Interviewer: What is the target?

Designer: A transcriptional regulatory protein from Clostridium, possibly just one domain of it. The binder is a nanobody, and its site is an almost entirely helical surface mixing hydrophobic and charged side chains.

Interviewer: The target sequence is: MRERIRYMRAIYSLTQKEIGNALGCAKQYITNIEKNRVNATDEKLEEILLITVKLGEAKKHGNFDEIMQELINTRKEIIEKEK

The starting nanobody is: QVKLEESGGGLVQAGGSLRLSCAASGSIGKIVLTGWFRQAPGKEREFVADIILSDGVTYYADSVKGRFTIYRDNYKNTVYLQMNSLKPEDTAVYYCNALAARRLKNYWGQGTQVTVSS

Modelled complex:
């Protein structure tokens, strides 16, 4: 899964910073995930892959900024509702 | 709800060929990435090949490059894995995987057995 994330990011020409922005994490976390330097659940790895592919497809269709903002807003709403 | 159905597995002699099929049905939405994984007994599930359905870009594990070919038939919502020059170490249950990126959903098939005898 981690190698799949890495090569999908490369194929779609996405930066680790872009993926981190959508997830609400630092780019270094994405680096550590790809290099197997941190533990992550299968669910977290699937989330990262799905976000990578969603952003990559958005880039191909010319709506990257719109989709990025949507993902950021959803993440902010979830954080604001936490107790 | 998406269902993935693998078919085409079986028993084959080393050096032989098989073609696996992954047919998607149900509320298939916009599946954008389809791939194949395999799992031999007592081993972790291993990546085999991916195809990006929007542009046909493919990626292969080093262990299968030059022997396996992933391709699609958009009319049938089906992705194929052509496996040539099969080796005993290719013996595994092969799983289809599909990503519907709009819905952020990941789907797996039930698996199809491939057995390569020496």
């Amino acid at each position: 899964m981690r190698e799949r994330i890495r090569y999908m990011r490369a194929i779609y020409s996405l930066t680790q910073k872009e993926i981190g922005n959508a997830l609400g994490c630092a780019k270094q976390y994405i680096t550590n995930i790809e290099k197997n330097r941190v533990n992550a659940t299968d669910e977290k790895l699937e989330e990262i892959l799905l976000i990578t592919v969603k952003l990559g497809e958005a880039k191909k269709h010319g709506n990257f900024d719109e989709i990025m903002q949507e993902l950021i807003n959803t993440r902010k709403e979830i954080i604001e509702k936490e107790k | 709800q998406v269902k993935l159905e693998e078919s085409g597995g079986g028993l084959v002699q080393a050096g032989g060929s098989l073609r696996l099929s992954c047919a998607a049905s149900g509320s298939i939405g916009k599946i954008v990435l389809t791939g194949w994984f395999r799992q031999a007994p007592g081993k972790e599930r291993e990546f085999v090949a991916d195809i990006i359905l929007s542009d046909g870009v493919t990626y292969y594990a080093d262990s299968v490059k030059g022997r396996f070919t992933i391709y699609r038939d958009n009319y049938k919502n089906t992705v194929y894995l052509q496996m040539n020059s099969l080796k005993p170490e290719d013996t595994a249950v092969y799983y289809c995987n599909a990503l519907a990126a709009r819905r952020l959903k990941n789907y797996w098939g039930q698996g199809t057995q491939v057995t390569v005898s020496s």

How should I read the results?

Designer: Every structure and binding effect comes from evaluating computer models, with nothing measured. Numbering is sequential along each chain, not by an antibody scheme. Each candidate is compared with the template, the best design up to that point.

Interviewer: So if I introduce A100D and A101I in CDR3, does binding go down?

Designer: No, it is predicted to go up, and this becomes the template. I101 keeps alanine's contacts with the target's V53 and K54, reaches E57 and adds a backbone hydrogen bond to K54. D100 only grazes the target's L50. Fuller hydrophobic packing by isoleucine is a plausible cause, but the substitutions are not tested separately.

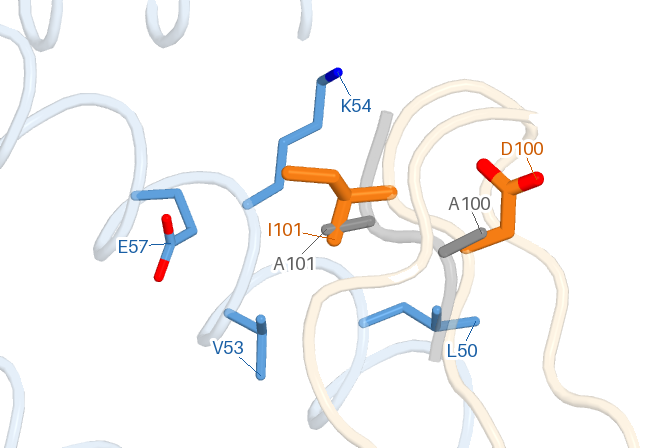
A101I and A100D near the target's L50, V53, K54 and E57, with old side chains gray, new ones orange and target residues blue. Dashes in these pictures mark polar contacts in a single prediction; the description keeps to bonds found in a majority of the models.

Interviewer: What would you expect from R102L, also in CDR3?

Designer: Expect roughly unchanged binding, so the template stays. Both side chains only brush the target's K54, which may be why losing the charge matters little.

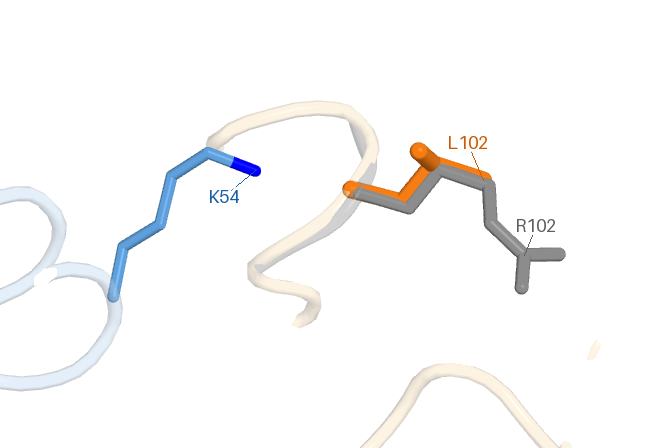
R102L beside the target's K54.

Interviewer: Predict the consequence of L104W and N106R in CDR3 for target engagement.

Designer: Probably weaker engagement. W104 spreads from the target's K54 onto L50, I51 and L71, and R106 turns a hydrogen bond with E46 into a salt bridge. But R106 also puts positive charge near the target's R4, and the binder loses hydrogen bonds from N97 to R4 and from D50 to Y7. That disturbance may outweigh the gains.

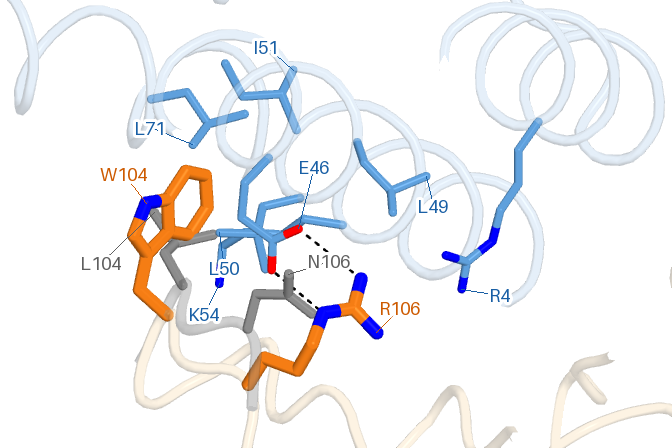
L104W and N106R with the target's R4, E46, L50, I51, K54 and L71.

Interviewer: If I introduce L33G in CDR1, does binding drop?

Designer: No, it holds steady in the prediction. Glycine gives up leucine's contact with the target's M8, while the binder's L99 and L104 pick up packing on R4 and L50, perhaps compensating. The template keeps leucine.

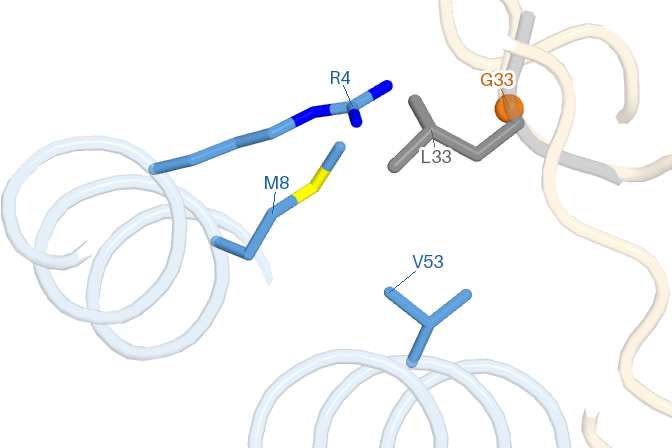
L33G near the target's R4, M8 and V53.

Interviewer: What would you expect from I52M in CDR2 with K105F in CDR3?

Designer: Likely weaker binding. Methionine lies against the target's M8 and Y12 as isoleucine does, and position 105 hardly reaches L50 either way. The binder's W108 gains a hydrogen bond to E46, but its V32 loses E57 and its D50 loses M8. The substituted residues' own contacts don't explain the decline.

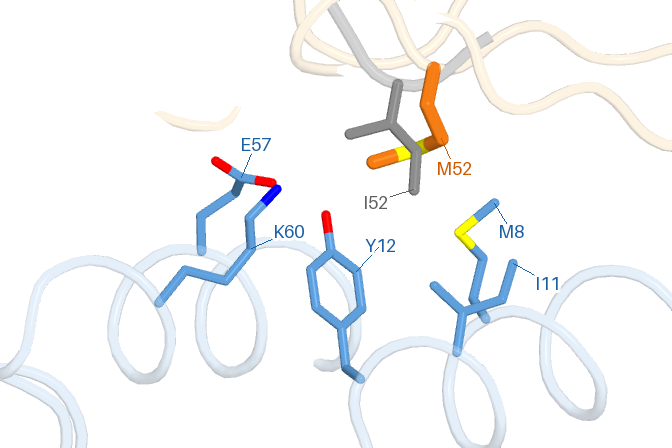
I52M with the target's M8, I11 and Y12.

Interviewer: And the consequence of K105I alone?

Designer: Probably no change in engagement, and it isn't kept. Like lysine, isoleucine only skims the target's L50, so it has little surface to bury.

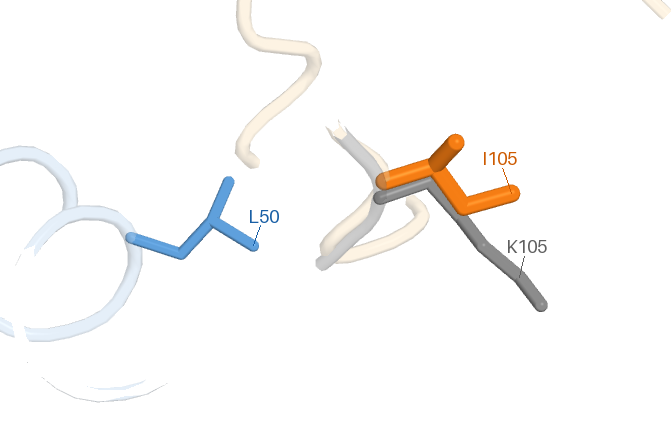
K105I beside the target's L50.

Interviewer: If I combine L33Y and G35K in CDR1 with Y59W in CDR2, does binding go down?

Designer: Yes, the predicted drop is large, and the model finds no reliable placement, so new contacts can't be read. In the template, these positions lie by the target's M8, R4 and Y7 respectively. Lysine could crowd and repel R4, but all the substitutions add bulk and none can be singled out.

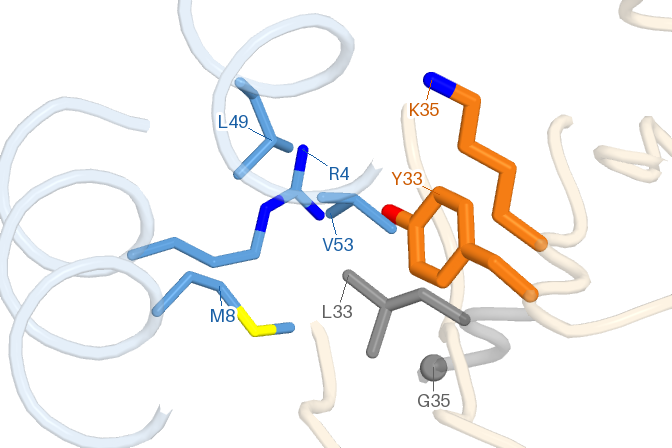
L33Y and G35K with the target's R4, M8, L49 and V53.

Interviewer: What would you expect from L33N, I52V and N106F, one in each CDR?

Designer: Expect weaker binding. N33 trades packing on the target's M8 for a hydrogen bond to R4, and V52 keeps M8 but loses Y12. F106 gives up the hydrogen bond to E46 while packing against M1, E46, L49 and L50. That wider coverage apparently doesn't offset the other changes.

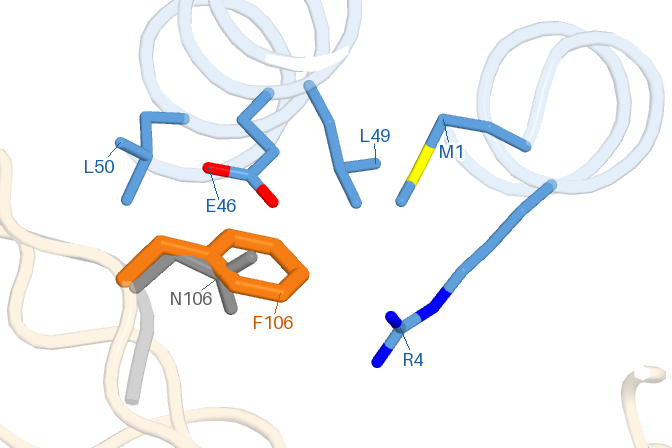
N106F among the target's M1, R4, E46, L49 and L50.

Interviewer: Predict the effect of L33F with D50Y in CDR2.

Designer: Probably weaker engagement. F33 retains leucine's contact with the target's M8. Y50 packs against R4, Y7 and M8 and hydrogen-bonds to R4, but aspartate's salt bridge to R4 and hydrogen bond to Y7 are gone. The binder's I52 also comes off M8 and Y12. Lost charge pairing and crowding could both contribute.

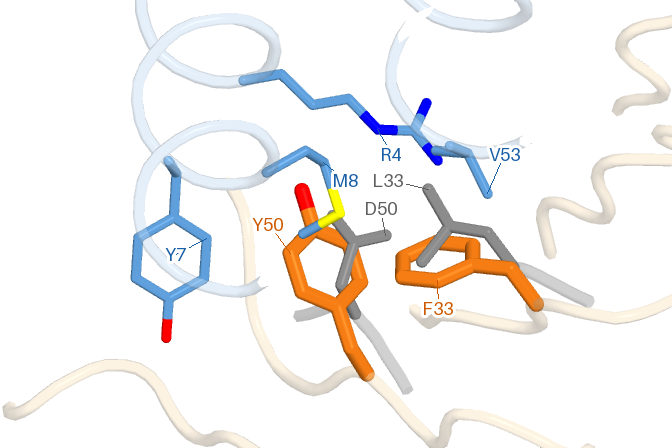
D50Y and L33F with the target's R4, Y7, M8 and V53.

Interviewer: If I introduce G35N by itself, does binding fall?

Designer: Yes, sharply, according to the model. Glycine scarcely meets the target's R4, whereas asparagine hydrogen-bonds to it. Yet the binder's N97 loses its own bond to R4, and D50 loses its bond to Y7 and packing on M8. I infer that glycine leaves room this arrangement needs.

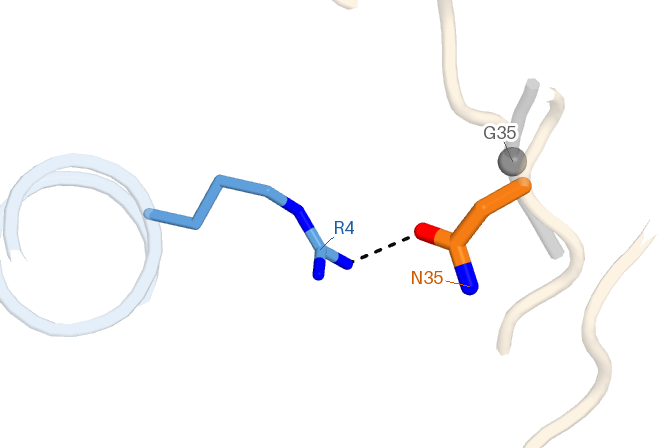
G35N beside the target's R4.

Interviewer: What would you expect from N106S?

Designer: Probably stronger binding, and it becomes the template. Serine still touches the target's E46 but drops asparagine's hydrogen bond. The binder's framework residue W108 now bonds to E46, and L104 regains L50. A smaller side chain may let its neighbours settle closer.

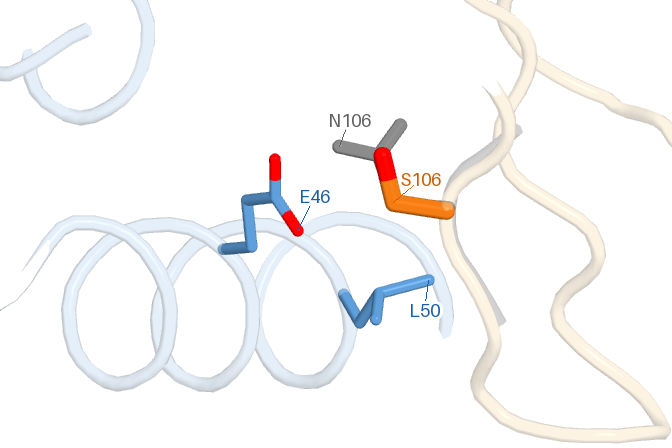
N106S near the target's E46 and L50.

Interviewer: Predict the consequence of I52V on its own.

Designer: Probably no change, so isoleucine stays. The shorter valine holds the target's M8 and lets go of Y12, suggesting that the Y12 contact is dispensable.

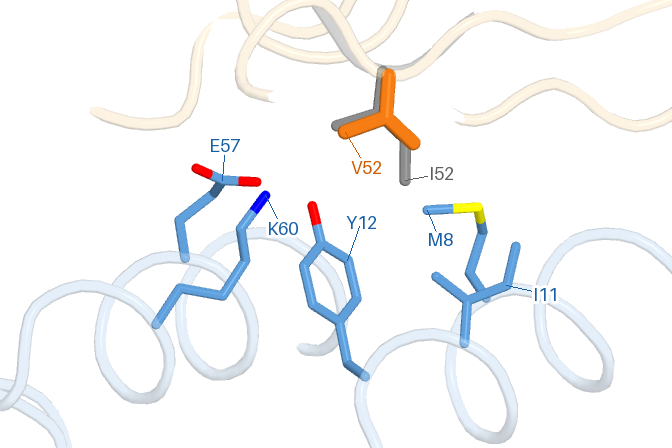
I52V with the target's M8, I11 and Y12.

Interviewer: If I introduce Y59I, does binding go down?

Designer: No, predicted binding holds level. Isoleucine keeps tyrosine's packing on the target's Y7 and adds I11, though the binder's D50 loses its hydrogen bond to Y7. An aromatic ring seems optional here, but the template keeps it.

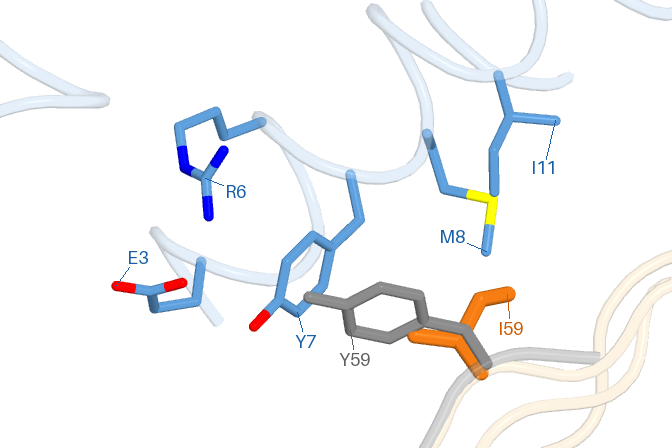
Y59I with the target's Y7, M8 and I11.

Interviewer: What would you expect from I101W?

Designer: Expect much weaker binding. Tryptophan covers the same target residues, V53, K54 and E57, but the backbone hydrogen bond to K54 disappears, as does the binder's W108 bond to E46. The ring may be too bulky to seat well against this helix.

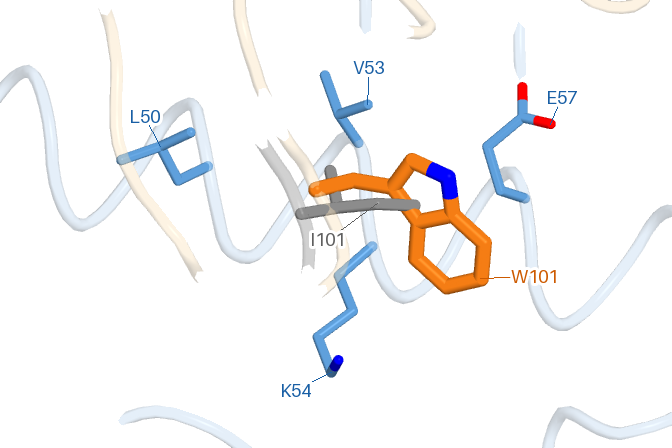
I101W against the target's L50, V53, K54 and E57.

Interviewer: Predict the consequence of D50M.

Designer: Probably far weaker engagement. Methionine packs on the target's R4, Y7 and M8, but forms neither the salt bridge to R4 nor the hydrogen bond to Y7. Since the Y7 bond is lost harmlessly with Y59I, the charge pairing looks the more important, which also fits the candidate containing D50Y.

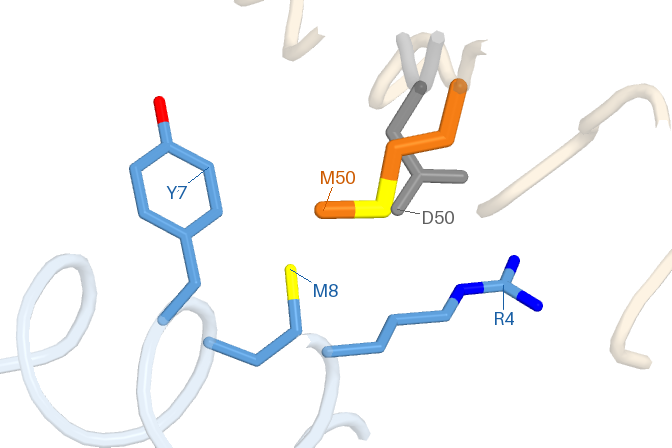
D50M with the target's R4, Y7 and M8.

Interviewer: If I combine V57Y in CDR2 with N97Y and L104I in CDR3, does binding drop?

Designer: Yes, steeply in the prediction, with no trustworthy binding arrangement to inspect. In the template, V57 rests on the target's I11, N97 hydrogen-bonds to R4, and L104 lies along L50, I51 and K54. Tyrosine might crowd R4, but that is conjecture.

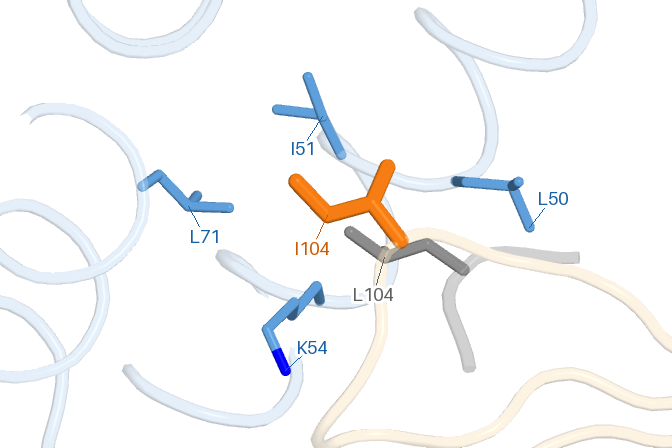
L104I with the target's L50, I51, K54 and L71.

Interviewer: What would you expect from I101Y?

Designer: Likely much weaker binding. Tyrosine keeps the packing on the target's V53, K54 and E57 and even the backbone hydrogen bond, while the binder's S106 loses touch with E46. These contacts hardly explain so large a fall. Taken with tryptophan, it suggests that aromatic bulk fits poorly whether or not that bond survives.

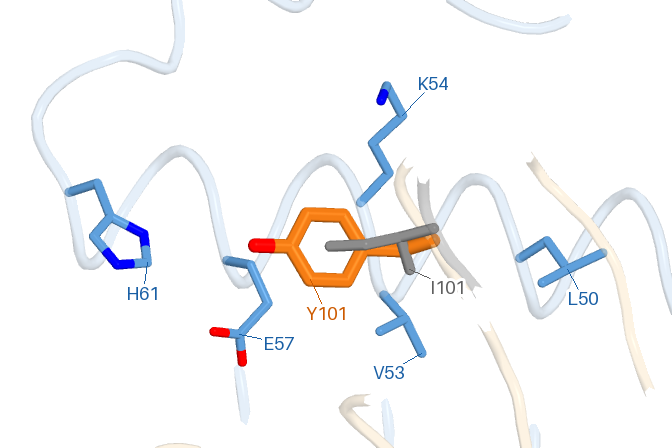
I101Y against the target's V53, K54, E57 and H61.

Interviewer: Predict the consequence of V32A in CDR1, S54R in CDR2 and R102L in CDR3.

Designer: Probably stronger engagement, and all are kept. The binder's R54 replaces serine's hydrogen bonds to the target's E57 and K60 with packing on both and a salt bridge to E57, although the binder's D55 loses its salt bridge to K60. A32 withdraws from V53 and E57, L33 reaches V53, and L102 still just grazes K54. R102L alone is neutral on an earlier template, which points toward S54R or V32A without separating them.

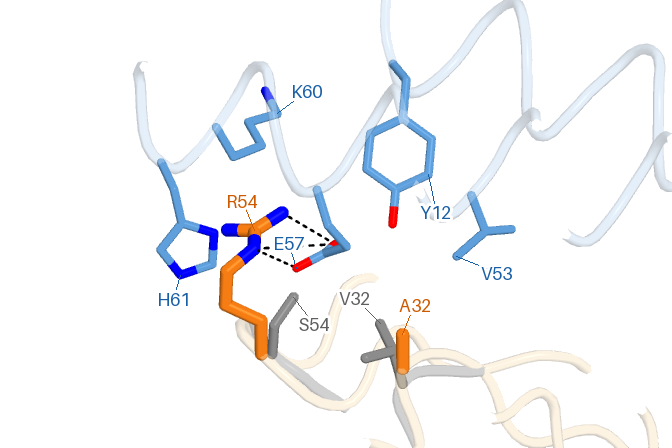
S54R and V32A with the target's V53, E57, K60 and H61.

Interviewer: Which design is best overall?

Designer: That last candidate, carrying V32A, S54R, A100D, A101I, R102L and N106S. It is predicted to bind far better than the start, with a confidently modelled interface.

Its sequence is: QVKLEESGGGLVQAGGSLRLSCAASGSIGKIALTGWFRQAPGKEREFVADIILRDGVTYYADSVKGRFTIYRDNYKNTVYLQMNSLKPEDTAVYYCNALDILRLKSYWGQGTQVTVSS

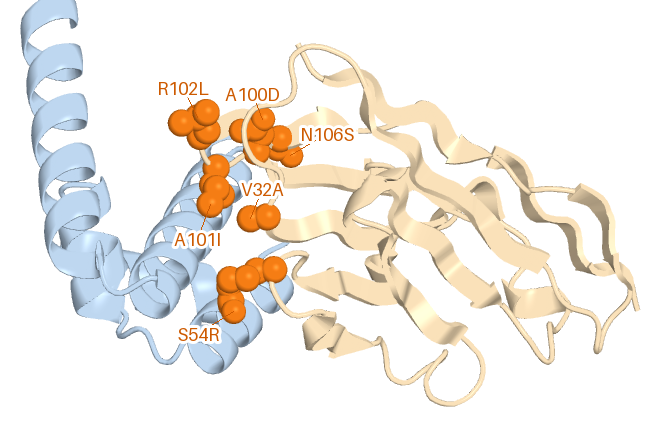
The whole final complex, with the target pale blue, the binder pale orange and side chains that differ from the start as orange spheres.

Interviewer: So what does this target want from a binder?

Designer: Around the target's R4, the predictions favor a charge partner and room: aspartate at binder position 50 and glycine at 35, with N97 hydrogen-bonding and framework F37 packing alongside. They favor hydrophobic cover for the target's Y7, M8 and I11, supplied by F47, L33, I52, V57 and Y59, with some latitude at 33, 52 and 59.

Along the target's L49 to E57, they favor aliphatic side chains, namely the binder's L99, L104 and especially I101. A small serine at 106 suits the region by the target's E46. Arginine at 54 paired with E57 is favored too, though only seen together with alanine at 32. Positions 102 and 105 appear to contribute little.

They disfavor aromatic rings at 101, uncharged replacements at 50, larger residues at 35 and possibly positive charge near R4. An added contact is no assurance of better predicted binding, particularly when it disturbs the partners R4 already has.